Biochemist: What are we starting from?

Structural biologist: A 90-residue minibinder against the terminase small subunit from Pseudomonas. Every structure and outcome here is a computed prediction, and none comes from an assay.

Biochemist: The target sequence is MAANKRQASQPSDWDAQLARNTELFFEADRLEQAAYDIIGTSLADAAAWLRFTEAKQVADAKRTEAYQDLMRIRRAMEQERADPRPPKTAEQKKPDGT

The starting binder is SLIEKMLKALDKLPDSEDVREFKRELRRAEREDASDEELIERLAKLPYSPAIQSALDRLAQDLAKEGNIEDAKVVLEILKAMSEERRKRR

Backbone model:
Amino acid sequence: MAANKRQASQPSDWDAQLARNTELFFEADRLEQAAYDIIGTSLADAAAWLRFTEAKQVADAKRTEAYQDLMRIRRAMEQERADPRPPKTAEQKKPDGT
Amino acid sequence: SLIEKMLKALDKLPDSEDVREFKRELRRAEREDASDEELIERLAKLPYSPAIQSALDRLAQDLAKEGNIEDAKVVLEILKAMSEERRKRR
């Protein structure tokens, strides 16, 4: 919803999307650390190994999500470079929309 | 030895610069008769590789399933230290 209100396609918008994507990778790293913390105190406990496996799968899924988001962003940036629109036609070049 | 088991696990991976560097550090640590603590510290500073991490995750699980809890613990401590080093670099 918020992204539709801005309607700005500028380098700062790509910077914001890349920053949010970086936070997805941070979250994946946090989930991974939490998974290793599960097993680090209970090495002989079979239930802890099951919980570790499940937690690692959640972390890996988040990392896949972050990677797919990054590829989407890079693809969109690449398409904009290949077909840059002149800003002076029917639309005024507006800043971030305040 | 644990280092030989780790080298075997890495042999299953496609050859890459990261895999070669990891193997080189393992062989160096073996020659120097490094302690487990020294091994953990050295390997944690190596570049992140999802393939290496996945291979070592599997190795740790296999070792624990075989009842070799001591070796599994060292592998897990390496993996945990690697994750902490990556987080600190951000």

How does it sit?

Structural biologist: Binder helices 4 and 5 lie across a mostly helical site. They cover the target's hydrophobic Tyr36, Ile39, Leu43, Trp49 and Phe52, with salt bridges to its Glu32 and Lys56. Just past helix 5, binder Arg90 reaches target Phe25, Phe26 and Asp29.

Biochemist: The first step is Q61H, L76F and S83D. Binder Gln61 rests on target Trp49, Leu76 on Ile39 and Trp49, and Ser83 grazes Asp29, Glu32, Gln33 and Tyr36. Tighter or looser?

Structural biologist: Far looser, by prediction, with no reliable binding arrangement. Phenylalanine may crowd the interface, and aspartate brings negative charge toward an acidic patch. The start remains the working design.

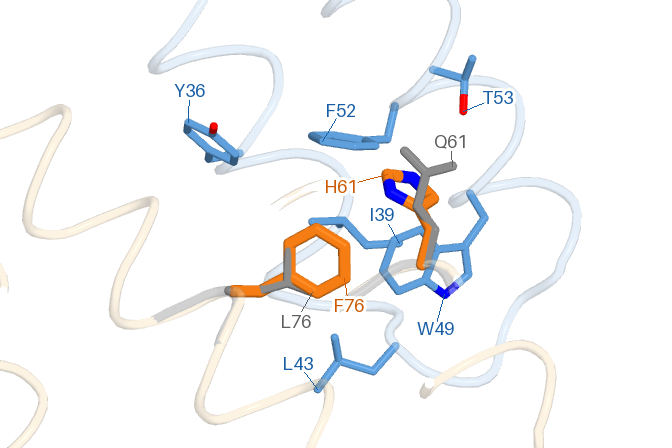
L76F and Q61H near target Tyr36, Ile39, Leu43 and Trp49, with old side chains gray, new ones orange and target residues blue. Throughout, dashed lines are the polar contacts of just the one model drawn; the text follows the consensus of the predictions, so the two can differ.

Biochemist: Next are I69L, K73R and K80R in helix 5. Ile69 and Lys73 touch target Leu43, and Lys80 touches Tyr36. What happens to the favourability of binding?

Structural biologist: It is predicted to rise, and all three enter the working design. The old contacts survive, Arg80 adds a salt bridge to target Asp37, and binder Leu76 picks up Tyr36. Arginine's longer reach plausibly helps, though no substitution is isolated.

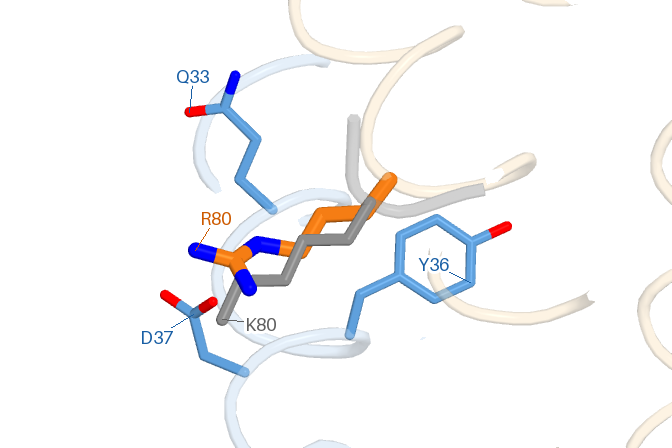
K80R beside target Gln33, Tyr36 and Asp37.

Biochemist: Would D57G with L79F bind better or worse? Asp57 hydrogen-bonds to target Tyr36 and pairs with Lys56, while Leu79 leans on Tyr36.

Structural biologist: Much worse, in the model, which finds no convincing placement. Glycine gives up both side-chain interactions and tends to weaken helices, and phenylalanine may fit poorly against the tyrosine.

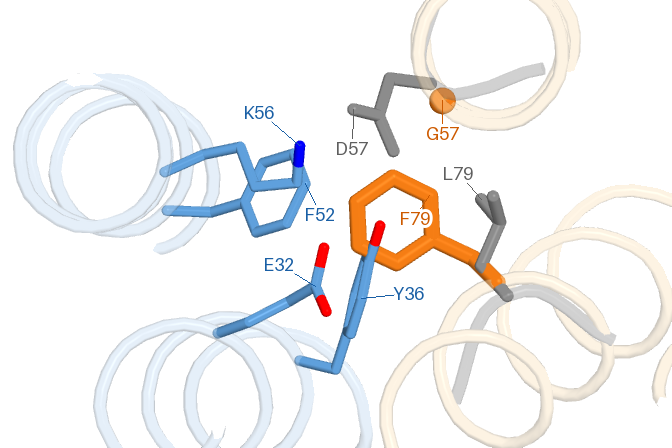
D57G and L79F with target Glu32, Tyr36, Phe52 and Lys56.

Biochemist: Give me the expected outcome of R73F with E84D. Arg73 lies against target Leu43, and Glu84 only brushes Gln33.

Structural biologist: Likely severely impaired, with no dependable pose. Since Glu84 is peripheral, I suspect the rigid ring replacing a flexible arginine, but that is inference.

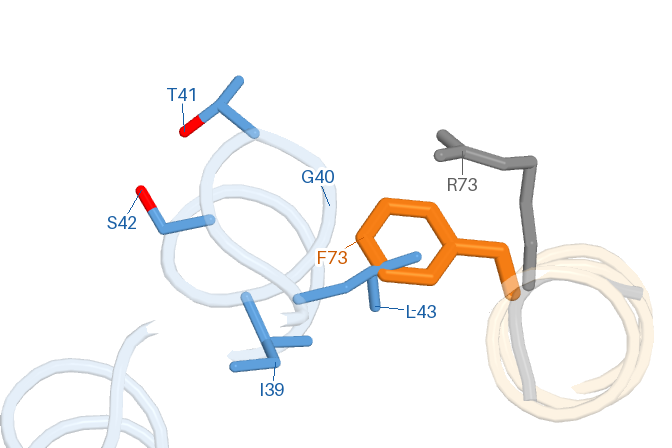
R73F beside the target stretch from Ile39 to Leu43.

Biochemist: Consider L69W, E84S and R90M. Leu69 meets target Leu43, Glu84 skims Gln33, and Arg90 covers Phe25 and Phe26 and pairs with Asp29, though near Arg63. Should we keep them?

Structural biologist: No, binding should be far weaker, and no trustworthy complex emerges. Methionine cannot form the salt bridge, and tryptophan may be too large beside target Leu43.

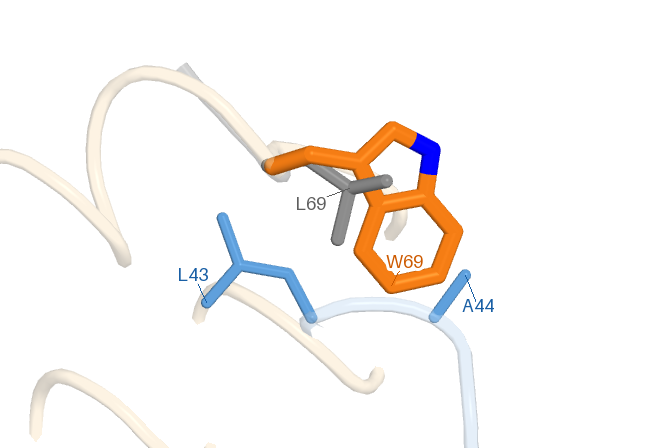
L69W near target Leu43 and Ala44.

Biochemist: Now Q61K and K65M, in helix 4. Gln61 contacts target Trp49, and Lys65 has no steady partner. Is this tighter or looser than the working design?

Structural biologist: Predicted tighter, so both are carried forward. Lys61 keeps the contact with target Trp49 and Met65 adds one. Long, flexible side chains probably suit that broad ring.

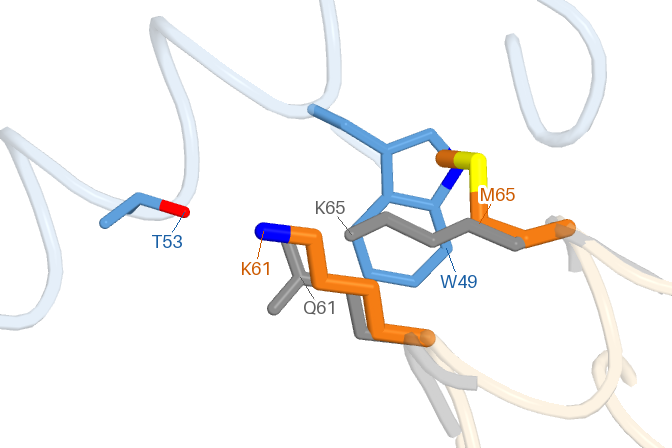
Q61K and K65M with target Trp49 and Thr53.

Biochemist: How do P50Q and L76Y affect the energetics of binding? Pro50 makes no lasting contact, while Leu76 sits among target Tyr36, Ile39, Leu43 and Trp49.

Structural biologist: Computed binding becomes far less favourable. Tyr76 keeps those neighbours and adds target Phe52, and Gln50 grazes Arg63. But binder Tyr48 loses target Arg63, Met65 loses Trp49, and Ser83 loses its hydrogen bond to Glu32. The ring may wedge the surfaces apart, or removing proline may disturb helix 4.

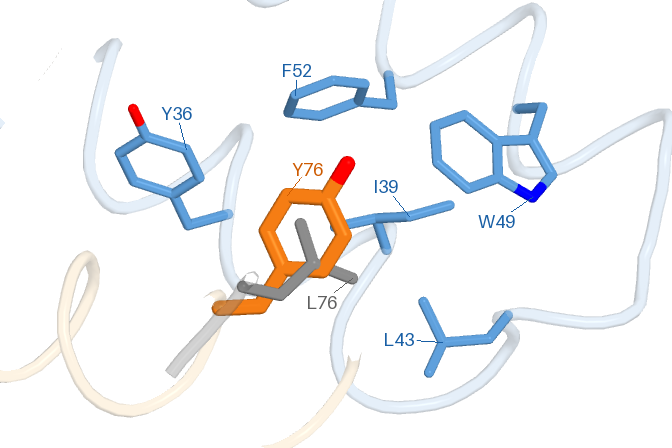
L76Y among target Tyr36, Ile39, Leu43, Trp49 and Phe52.

Biochemist: Is K61H with R86I worth ordering? Lys61 lies on target Trp49, and Arg86 pairs with Glu32 close to the like-charged Arg63.

Structural biologist: No, predicted binding drops steeply. The binder shifts, with His61 meeting target Thr53 and Ile86 hardly reaching Phe25 and Arg63. Binder Gln53 loses both hydrogen bonds, and Leu69 leaves target Leu43. The salt bridge and the Trp49 contact may help hold the alignment.

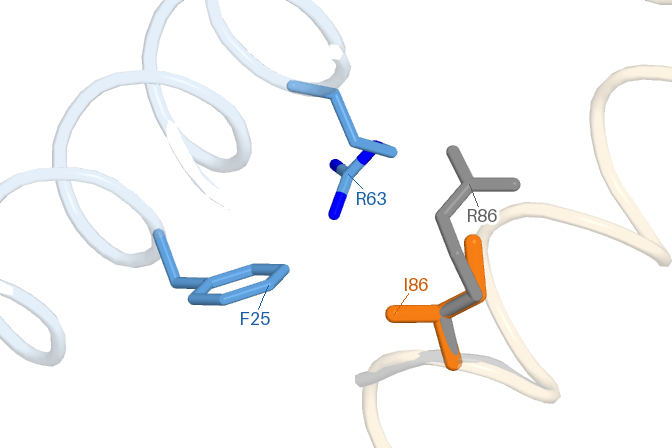
R86I near target Phe25 and Arg63.

Biochemist: What is expected of Q53W, L79Y and R86W? Gln53 hydrogen-bonds to target Glu32 and Tyr36, Leu79 touches Tyr36, and Arg86 pairs with Glu32.

Structural biologist: Likely much poorer binding, without a credible pose. Three bulky rings arrive as two partners of target Glu32 disappear, so crowding and lost polar pairing are both plausible.

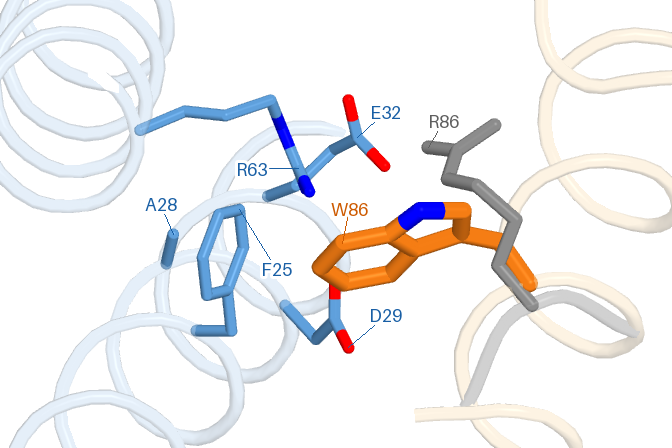
R86W near target Phe25, Asp29, Glu32 and Arg63.

Biochemist: Take K61I, R73F and R80W. Lys61 touches target Trp49, Arg73 touches Leu43, and Arg80 pairs with Asp37. Do we keep these?

Structural biologist: No, the variant should bind far worse, and its placement is unresolved. Tryptophan forfeits the salt bridge, and R73F recurs in a losing combination, though never alone.

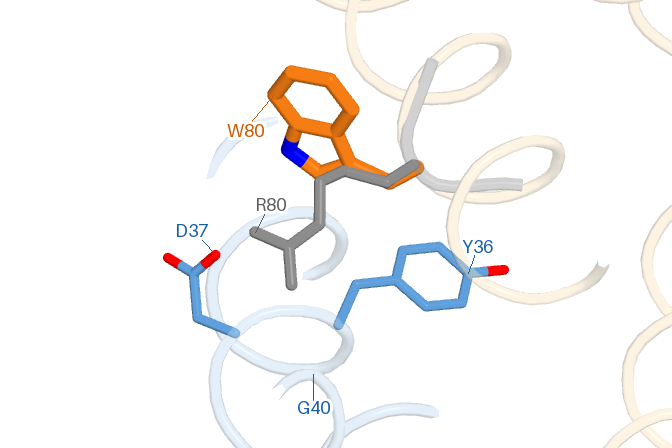
R80W beside target Tyr36, Asp37 and Gly40.

Biochemist: Then A60K and S83A. Ala60 just reaches target Trp49, and Ser83 nestles against Glu32 with a hydrogen bond. Tighter or looser?

Structural biologist: Much looser, as modelled, with no settled arrangement. Alanine lacks the bonding hydroxyl, and lysine may bury a charge among the target's aromatic rings.

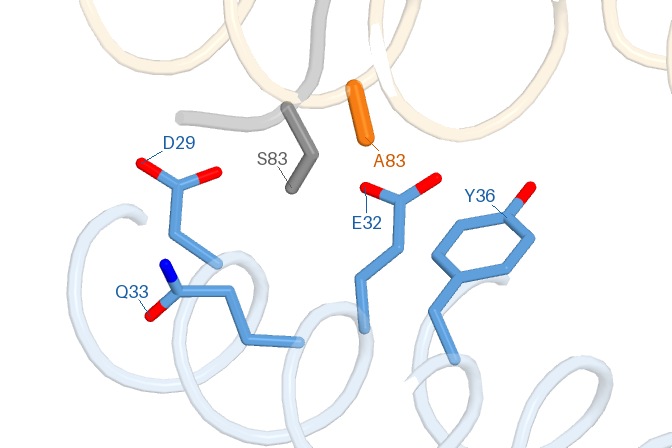
S83A with target Asp29, Glu32, Gln33 and Tyr36.

Biochemist: Do D57Y and A60I make binding more or less favourable? Asp57 engages target Tyr36 and Lys56, and Ala60 skims Trp49.

Structural biologist: Less favourable, by prediction. Tyr57 lies against target Phe52 and Lys56, without the hydrogen bond or salt bridge. Ile60 reaches Trp49, but binder Ala64 trades that ring for target Leu43, Met65 loses the ring too, and Leu69 loses Leu43. The new packing apparently fails to cover these losses.

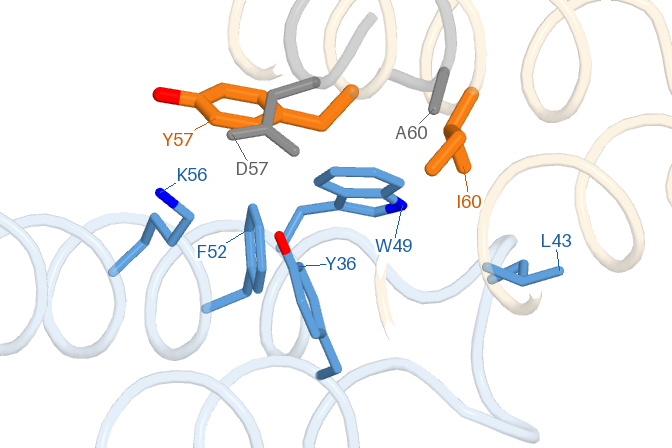
D57Y and A60I with target Tyr36, Trp49, Phe52 and Lys56.

Biochemist: Better or worse with A64P, R73E and R80L? Ala64 touches target Trp49, Arg73 touches Leu43, and Arg80 pairs with Asp37.

Structural biologist: Predicted far worse, with no believable complex. Proline probably distorts helix 4, leucine cannot pair with aspartate, and glutamate reverses a charge near an acidic surface.

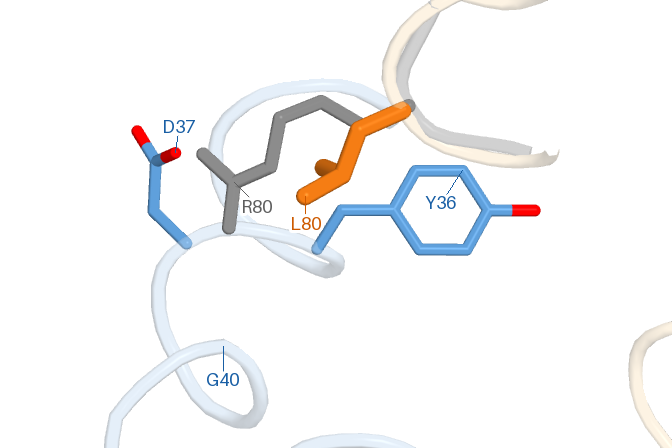
R80L beside target Tyr36, Asp37 and Gly40.

Biochemist: What is the forecast for K61F with L76W? Lys61 rests on target Trp49, and Leu76 contacts Tyr36, Ile39, Leu43 and Trp49.

Structural biologist: Binding is likely badly impaired, and the pose is uncertain. All three aromatics tried at binder position 76 accompany large losses, suggesting limited room, although each has companion substitutions.

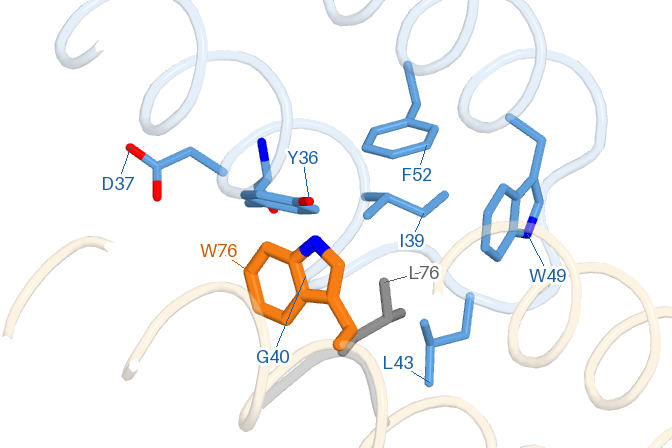
L76W among target Tyr36, Ile39, Leu43, Trp49 and Phe52.

Biochemist: Consider S54R and A60M. Ser54 has no steady partner, and Ala60 only grazes target Trp49. Should we keep them?

Structural biologist: Yes, binding should be far stronger, and both join the working design. Met60 spans target Tyr36, Trp49 and Phe52, while Arg54 finds no lasting contact. Binder Arg73 gains a hydrogen bond to the backbone of target Gly40, Arg87 moves from Gln33 to Phe26, and Leu76 releases Ile39 and Trp49. Methionine, uncharged unlike lysine and unbranched unlike isoleucine, probably moulds to the rings, though its effect is not isolated.

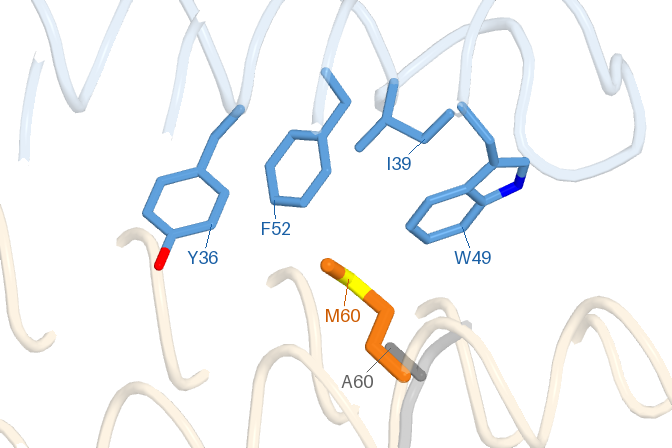
A60M among target Tyr36, Ile39, Trp49 and Phe52.

Biochemist: Now P50Q with L79M. Pro50 has no regular contact, and Leu79 leans on target Tyr36. Tighter or looser?

Structural biologist: Predicted far looser. Met79 keeps target Tyr36, and Gln50 hydrogen-bonds to target Thr64 and the backbone of Asp60. Binder Leu76 regains Ile39, and Arg87 bonds to Gln33. However, binder Gln53 loses its bond to Glu32, Asp57 and Met60 lose their hold on Tyr36, and Asp57 nears the like-charged target Asp60. The new bonds may draw helix 4 out of position.

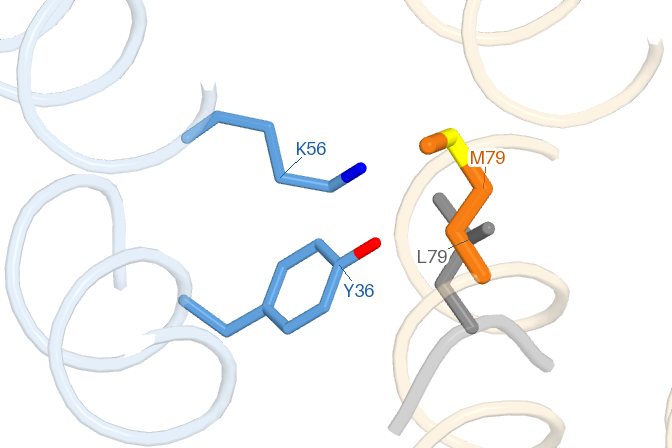
L79M with target Tyr36 and Lys56.

Biochemist: How does favourability change with Q53I and R87N? Gln53 hydrogen-bonds to target Glu32 and Tyr36, and Arg87 rests on Phe26.

Structural biologist: It falls, in the prediction. Ile53 only brushes target Glu32, Tyr36 and Lys56, and Asn87 scarcely reaches Phe26 and Asp29. Binder Tyr48 gains a hydrogen bond to target Arg63 and Arg86 a salt bridge to Asp29, apparently too little compensation.

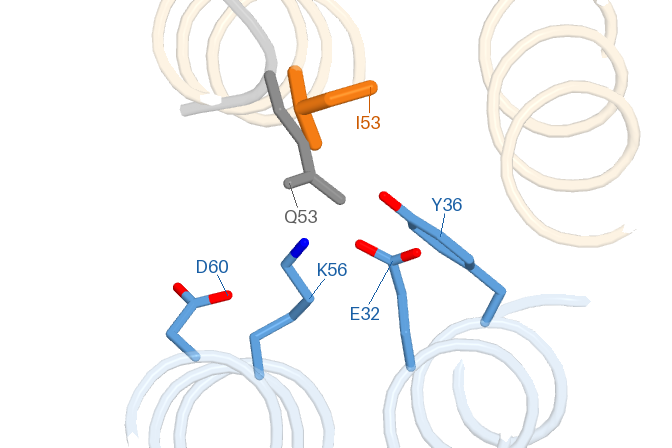
Q53I with target Glu32, Tyr36, Lys56 and Asp60.

Biochemist: Which design comes out best?

Structural biologist: The one carrying S54R, A60M, Q61K, K65M, I69L, K73R and K80R. It is predicted to bind far better than the start, with a confidently modelled interface.

Its sequence is SLIEKMLKALDKLPDSEDVREFKRELRRAEREDASDEELIERLAKLPYSPAIQRALDRLMKDLAMEGNLEDARVVLEILRAMSEERRKRR

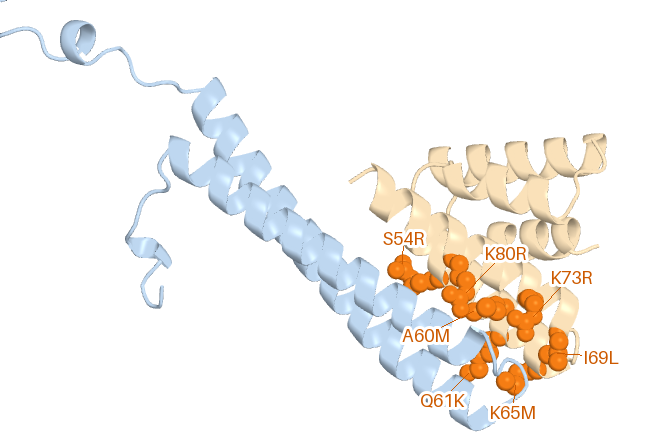
The final complex, with the target pale blue, the binder pale orange and side chains differing from the start as orange spheres.

Biochemist: So what does this target want?

Structural biologist: The predictions favour flexible packing around its aromatic rings. Binder Met60 spans target Tyr36, Trp49 and Phe52. Lys61, Ala64 and Met65 surround Trp49, leucines at 76 and 79 meet Tyr36, and Leu69 and Arg73 cover Leu43.

They also favour matched polar partners: binder Gln53 and Asp57 for target Tyr36, Asp57 for Lys56, and Gln53, Ser83 and Arg86 for Glu32. Arginines at 80 and 90 pair with target Asp37 and Asp29, and those at 87 and 90 cover Phe26.

Since substitutions come in groups, the warnings are inferences. The predictions argue against stripping those polar partners, adding aromatic rings at binder positions 61, 73, 76 or 79, putting charge at 60, replacing Pro50 with glutamine, or placing glycine or proline within helix 4.